# Designing a minibinder against RraB

The target is the ribonuclease E inhibitor RraB from Pseudoalteromonas carrageenovora: MNPDLNSINNVFAKMDSNDWGISGDLKWGFFFFSSEKGYLDQIFLELKEHSYVVENIYQNENHEWILQVSKIEVLEPEKLYRRCLAFNQLAETYNAYFDGWDVGNSV

The starting design is an 87-residue minibinder: NLEINPEGEVILRFASEEELRAGLARSLDDLAEAVARGARRIVLTSADGVRVELFVDDQGEPNVIRIQVPAEIRALAHELVRRVRAQ

Folding the sequences together gives this model.
Amino acid sequence: MNPDLNSINNVFAKMDSNDWGISGDLKWGFFFFSSEKGYLDQIFLELKEHSYVVENIYQNENHEWILQVSKIEVLEPEKLYRRCLAFNQLAETYNAYFDGWDVGNSV
Amino acid sequence: NLEINPEGEVILRFASEEELRAGLARSLDDLAEAVARGARRIVLTSADGVRVELFVDDQGEPNVIRIQVPAEIRALAHELVRRVRAQ
């Protein structure tokens, strides 16, 4: 994906105006794609060492494999931006594609 | 034929988490089409406290702001993001 710091800042501003508690822990989700499950398994093995949890690994109707991981942590806009850049690099290492993120309450 | 309000929003309300899951799954194409018709924000809520928000930023990129849901609903919300991008 192509992360944009201004877009991330806007999301944080919207969460703050809705009282999401952006200074505390939130559940951050990240999505990886590959034509082969084995590449996603390798990404998970690396992410497991950094306390990520696998939420789901599945194949969509286009026969693409998707890895959905999450981590409960405090992020700031610059940290999320750098995380997206790092995940682009991780995905490229394993013939995969980093496709984005989402956020939710930890509870 | 989902209605976009004057503020550019599509707002859907469900009686429960399960009805929200089923409704989102049925409505993926209609919600993506609403974004193509100019919707900038999608909000799905349930009476038992589940909330999913998606908005489209100034660059046209869909973002999900809030998910208090099982992995299945998070996966459906991400599938909506993918369909919005594909248009």

The site spans a helical part of the target, bearing Ser7, Val11, Lys14 and Met15, the nearby loop residue Trp20, and a set of strands bearing Phe31, Phe33, Tyr58, Asp99 and Asp102. The binder's strands 3 and 4 face the helical part, with strand 4 also reaching Trp20 and Asp102, while its helix 2 lies across the target's strands.

All structures and outcomes here are computed rather than measured, and each effect comes from comparing how the predicted interfaces rate. Each candidate makes one change to the parent sequence, meaning the best design so far.

## Strand 4 and the outer part of helix 2

The first candidate puts phenylalanine in place of the binder's Val64, and predicted binding stays about the same. On strand 4, valine rests against target Asp102. The ring only grazes Asp102 and Val103, and binder Phe55 loses touch with target Val11, so the added bulk seems to find nothing to fill.

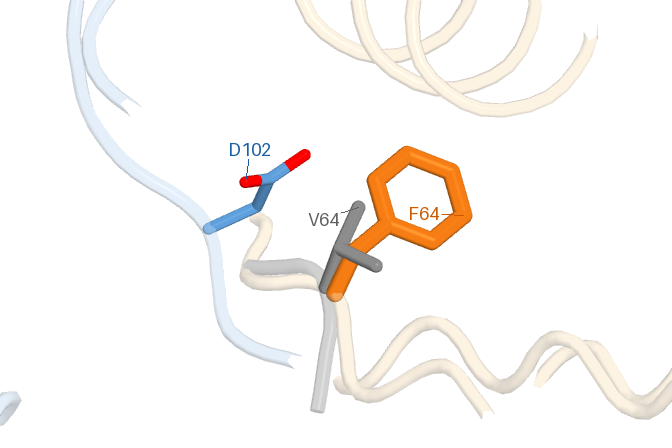
Phenylalanine in place of Val64 near target Asp102, with the old side chain gray, the new one orange and the target's residues blue. Only one of the repeated predictions is pictured each time, with dashes for its possible hydrogen bonds; only those that persist from model to model count as bonds in the text.

Leucine in place of the neighbouring Ile65 is expected to leave affinity essentially unchanged. Both isomers sit against target Met15 and Trp20, and leucine also reaches Lys14. That lysine gains a salt bridge to binder Glu53 but comes near the like charge of binder Arg41. Either hydrophobic shape appears to suit this patch.

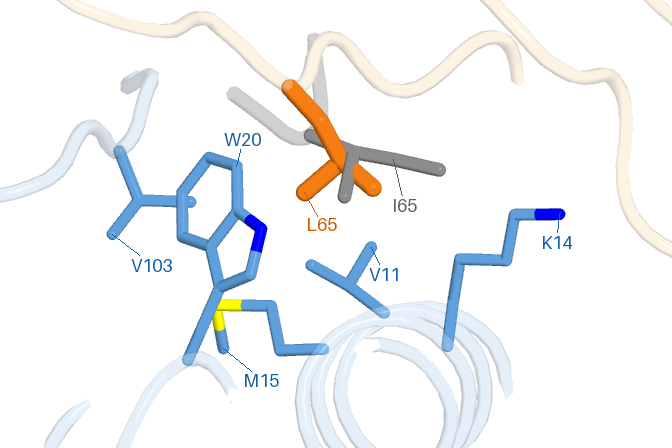
Leucine in place of Ile65, with target Val11, Lys14, Met15, Trp20 and Val103.

With arginine in place of the binder's Ile67, predicted binding again holds level. Isoleucine only brushes target Trp20 and Asn105, whereas the longer arginine lies against Trp20, and binder Ile65 now meets target Val11. These extra contacts bring no clear advantage.

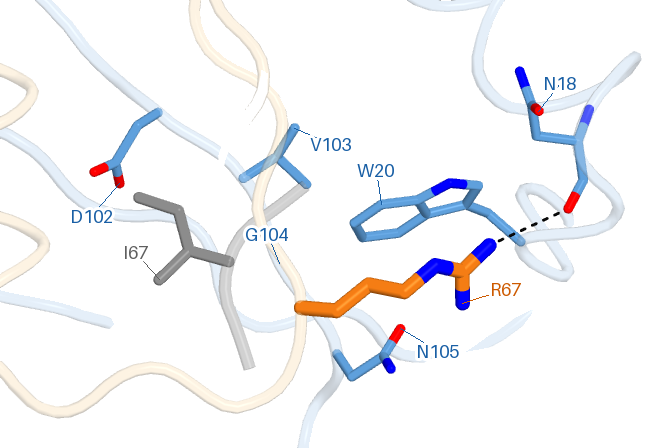
Arginine in place of Ile67, with target Asn18, Trp20 and Asp102 through Asn105.

On the binder's helix 2, leucine in place of Arg82 has little effect on expected affinity. Leucine keeps the contact with target Phe33 but gives up salt bridges to Glu64 and Asp99. Binder His78 shifts its hydrogen bond to the backbone of Asp99, and binder Arg85 loses its bond to that backbone. Exposed salt bridges compete with water, which may explain why these two are dispensable.

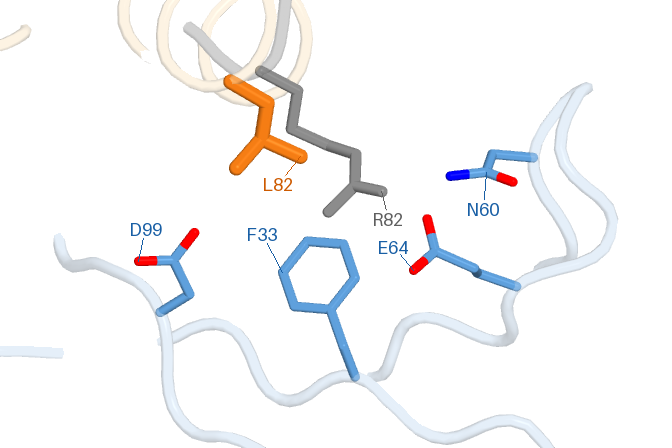
Leucine in place of Arg82, with target Phe33, Asn60, Glu64 and Asp99.

Glutamate in place of the binder's Ile67 is predicted to improve binding. Where isoleucine made glancing contact, glutamate settles against target Trp20. Elsewhere, binder Asp57 meets target Asn10, target Lys14 pairs with binder Glu53 and approaches Arg41, and binder Arg74 loses its salt bridge to target Asp102. Arginine also reached Trp20, and the leucine change at 65 rearranged Lys14 similarly, both without benefit, so the contacts do not fully explain the gain. Glu67 is carried forward in the parent sequence.

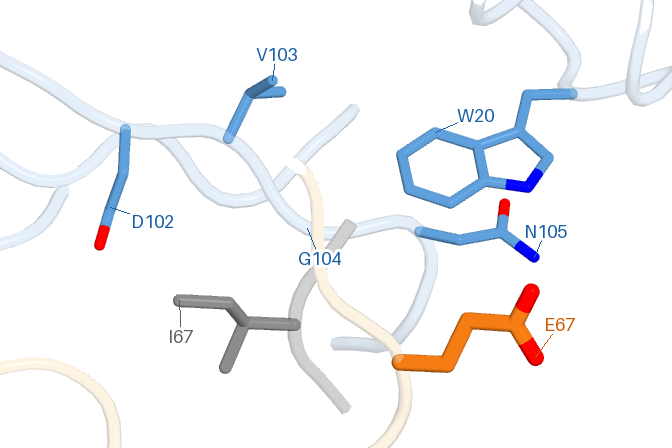
Glutamate in place of Ile67, with target Trp20 and Asp102 through Asn105.

## Helix 2 against the target's strands

Phenylalanine in place of the binder's His78 is predicted to impair binding severely. Histidine nestles among target Phe31, Phe33, Asp99 and Gly100 and hydrogen-bonds to Asp99. With phenylalanine, the binder cannot be placed reliably, so there are no new contacts to read. The site plausibly needs a compact ring that can also satisfy a polar partner.

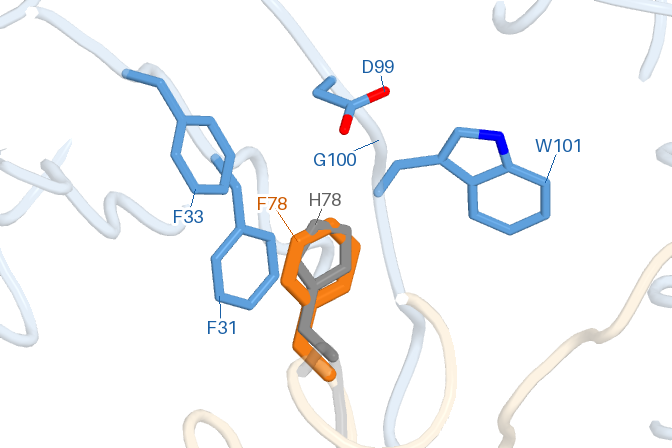
Phenylalanine in place of His78, with target Phe31, Phe33 and Asp99 through Trp101.

One turn earlier, phenylalanine in place of the binder's Ala75 is expected to reduce affinity. Alanine sits against target Tyr58, and the ring extends that contact to Asn56 and Gln68. Touching more residues need not mean fitting better: a large group here may crowd a helix that already lies close to the target.

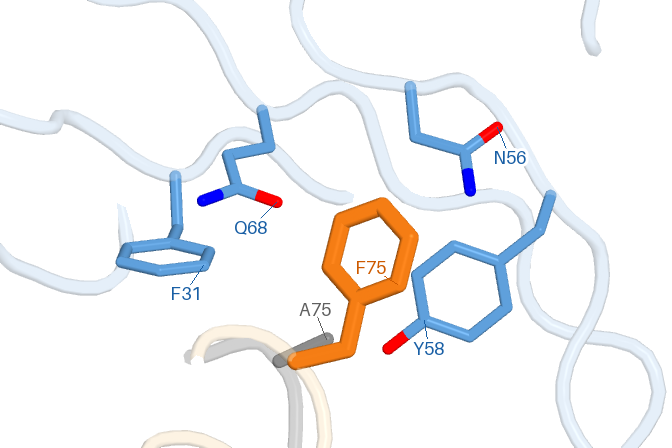
Phenylalanine in place of Ala75, with target Phe31, Asn56, Tyr58 and Gln68.

The next candidate, with methionine in place of the binder's Ala71, is also predicted to impair binding. Alanine's backbone hydrogen-bonds to target Gln68, while the methionine version has no dependable modelled arrangement. A backbone bond requires close approach, which a long side chain could obstruct.

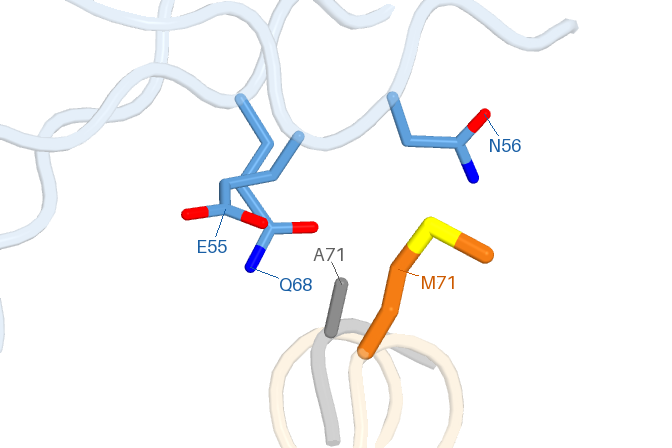
Methionine in place of Ala71, with target Glu55, Asn56 and Gln68.

## Around the target's Lys14

Tyrosine in place of Arg41, on the binder's strand 2, is expected to reduce affinity. Arginine holds a positive charge near target Lys14, whereas tyrosine leans on that lysine and hydrogen-bonds to it. Binder Phe55, Ile65 and Arg74 gain contacts too. However, the salt bridge from binder Glu53 to Lys14 disappears, as does a hydrogen bond from binder Asp58 to target Asn10. Those losses may outweigh the relief of repulsion.

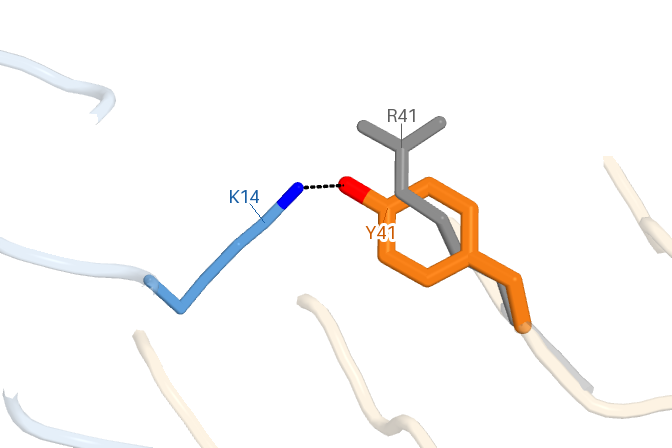
Tyrosine in place of Arg41, with target Lys14.

On strand 3, valine in place of the binder's Glu53 is predicted to impair binding. Glutamate pairs with target Lys14, but the short, uncharged valine makes no lasting contact, and the Asp58 bond to target Asn10 is lost again. These two candidates suggest that this polar network matters, though neither separates the two bonds.

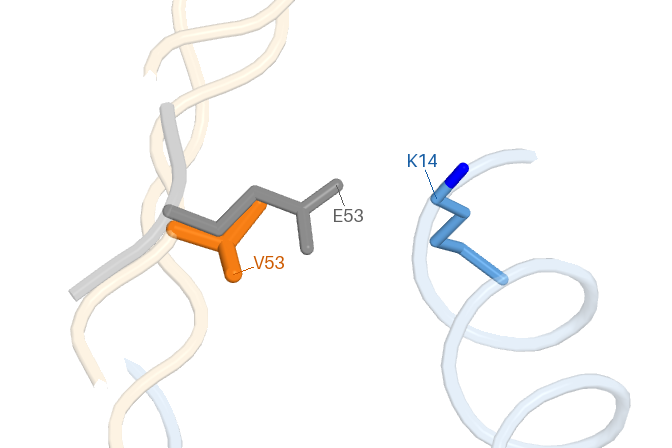
Valine in place of Glu53, with target Lys14.

## Along strand 4

Histidine in place of the binder's Asn63 is expected to enhance affinity. Asparagine touches target Val11, and histidine covers both Val11 and Ser7. Binder Val64 regains contact with target Asp102, although binder Glu61 withdraws from target Ser7 and Asp58 loses its bond to target Asn10, which shows that bond is not essential. A flat, polar ring probably suits this partly polar helical surface. His63 joins the parent sequence.

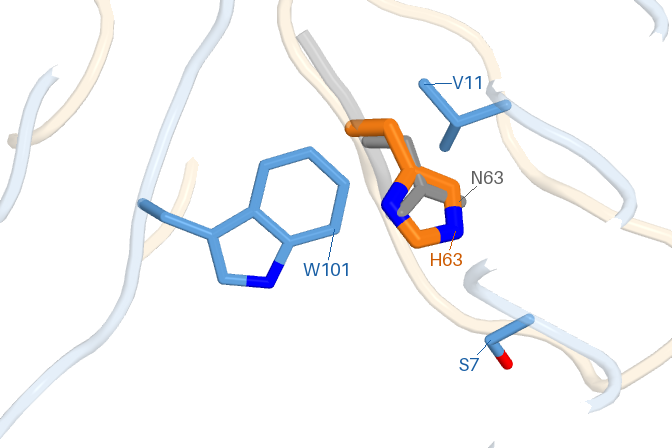
Histidine in place of Asn63, with target Ser7, Val11 and Trp101.

With tryptophan in place of the binder's Arg66, binding is predicted to improve greatly. Arginine lies along target Asp102, Val103 and Gly104, forming a salt bridge with Asp102 and a hydrogen bond to the backbone of Lys27. Tryptophan covers the same three residues, adds packing against Lys27, and hydrogen-bonds to Asp102 and the backbone of Val103.

Both versions pair backbone to backbone with target Val103 and Asn105, as neighbouring strands do in a sheet. The likely advantage is that the broad indole buries more surface beside this pairing while still offering a hydrogen-bond donor. Trp66 is kept in the parent sequence.

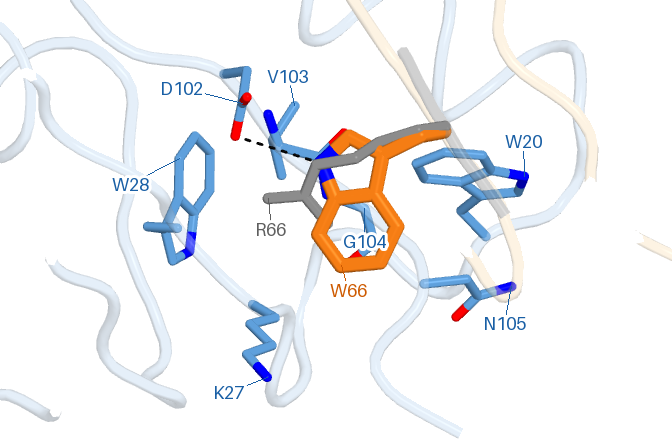
Tryptophan in place of Arg66, with target Trp20, Lys27, Trp28 and Asp102 through Asn105.

## Helix 2 beside the target's Glu55

Leucine in place of the binder's Arg74 is expected to reduce affinity. In the parent sequence, arginine forms a salt bridge with target Glu55 despite the nearby positive charge of Lys27. Leucine merely skims target Phe31, Gln68 and Asp102. Binder His78 also shifts, leaving target Phe33 and Asp99 for Trp101 and Asp102, so the cost may extend beyond the missing charge.

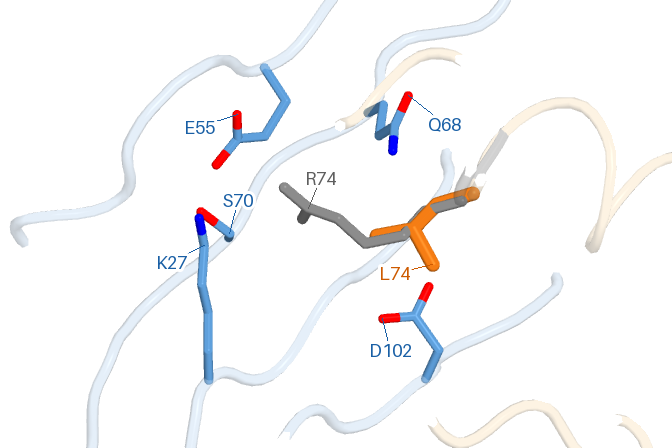
Leucine in place of Arg74, with target Lys27, Glu55, Gln68, Ser70 and Asp102.

Lysine in place of the same Arg74 is likewise predicted to impair binding. It retains the salt bridge to target Glu55 and the proximity to Lys27, while binder His78 loses contact with target Gly100. Positive charge alone is therefore not enough. Since both replacements disturb His78, arginine's reach and flat tip may help seat the helix.

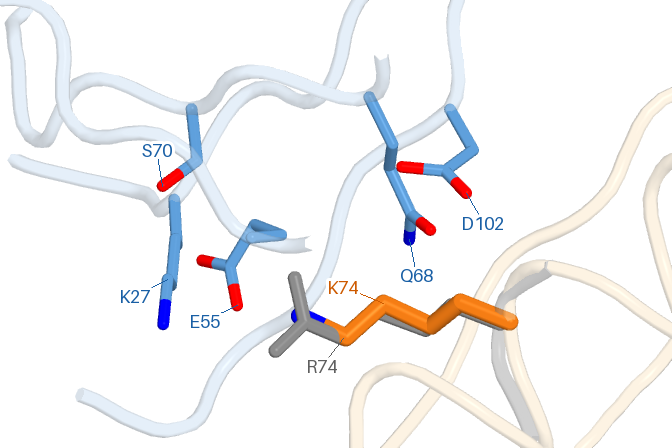
Lysine in place of Arg74, with target Lys27, Glu55, Gln68, Ser70 and Asp102.

## The target's helical face and the rim of the site

Serine in place of Glu61, on the binder's strand 4, leaves predicted binding about level. Either side chain only just reaches target Ser7, as befits a peripheral position. Binder Arg85 gains a salt bridge to target Asp99, without evident benefit.

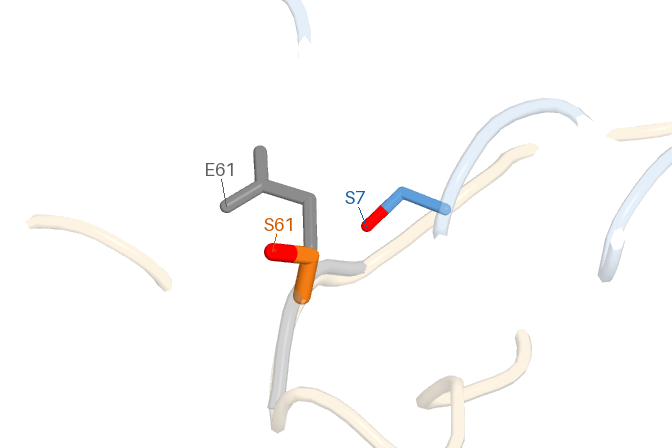
Serine in place of Glu61, with target Ser7.

Glutamate in place of the binder's Phe55 is expected to reduce affinity. On strand 3, the ring covers target Val11 and Lys14. Glutamate trades that for a salt bridge with Lys14; binder Asp57 leaves target Asn10, and binder Arg85 again pairs with target Asp99. Lysine has a long nonpolar stem, and burying it alongside Val11 seems worth more than giving its tip another partner.

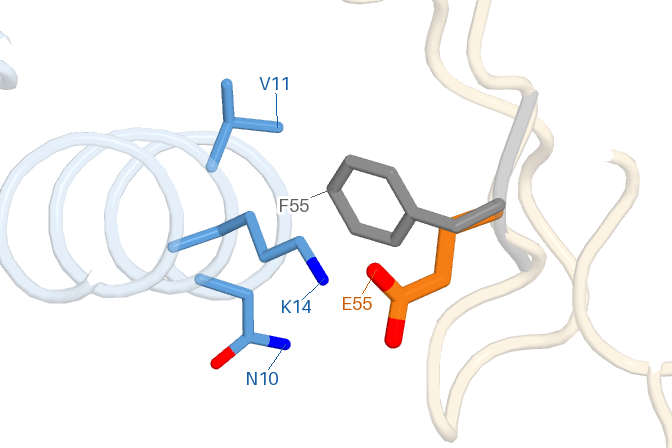
Glutamate in place of binder Phe55, with target Asn10, Val11 and Lys14.

In a binder loop, asparagine in place of Gln59 makes no real difference to expected affinity. Glutamine lightly touches target Asp4, Asn6 and Ser7, whereas asparagine hydrogen-bonds to Asp4 and Ser7. At this edge, such bonds may do little more than replace bonds to water.

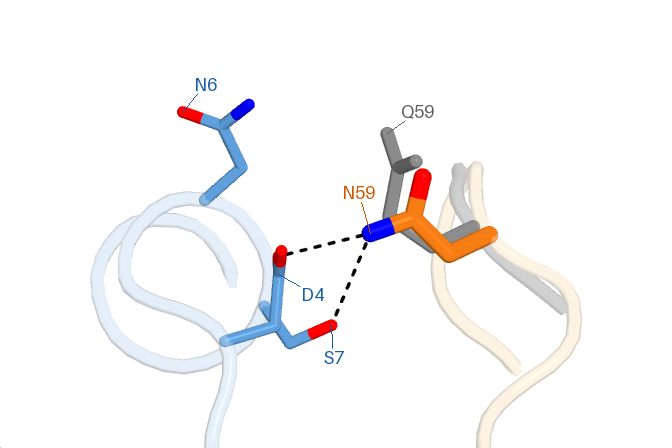
Asparagine in place of Gln59, with target Asp4, Asn6 and Ser7.

Back on helix 2, serine in place of the binder's Ala71 is predicted to bind about as well as the parent sequence. Both residues touch target Glu55 and keep the backbone hydrogen bond to Gln68. Set beside the methionine result, this suggests that small size matters more here than polarity.

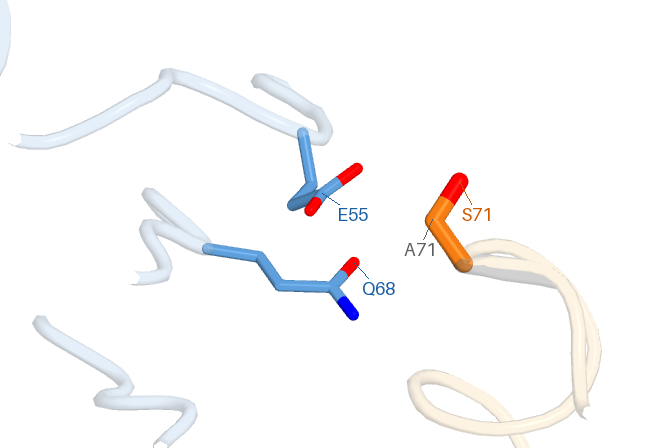
Serine in place of Ala71, with target Glu55 and Gln68.

## What RraB wants from a binder

The best design carries His63, Trp66 and Glu67. It has a confidently modelled interface and is predicted to bind far better than the starting design.

Its sequence is: NLEINPEGEVILRFASEEELRAGLARSLDDLAEAVARGARRIVLTSADGVRVELFVDDQGEPHVIWEQVPAEIRALAHELVRRVRAQ

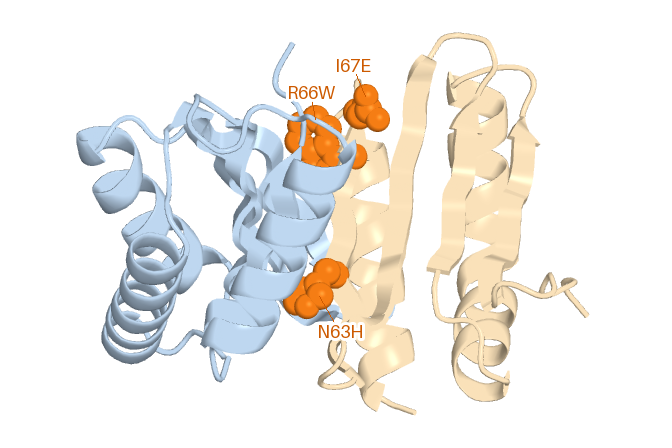
The whole final complex, with the target pale blue, the binder pale orange and the side chains that differ from the start as orange spheres.

The predictions favor a binder strand that pairs with the backbone of target Val103 and Asn105, with a broad, hydrogen-bonding aromatic at binder position 66 covering target Lys27 and Asp102 through Gly104. They prefer histidine at 63 over target Ser7 and Val11, and glutamate at 67 beside target Trp20, though the reason for glutamate is unclear. Around target Lys14, they favor binder Phe55 and an aliphatic residue at 65 for packing, with Glu53 supplying the opposite charge.

On helix 2, the predictions favor His78 among target Phe31, Phe33 and Asp99, arginine specifically at 74, and small residues at 71 and 75. Binder positions 59, 61, 64 and 82 tolerate the replacements tried. The changes to avoid are those that add bulk where the helix lies close, strip the polarity from His78, break the pairing of Glu53 with target Lys14, or trade the Phe55 ring for a salt bridge.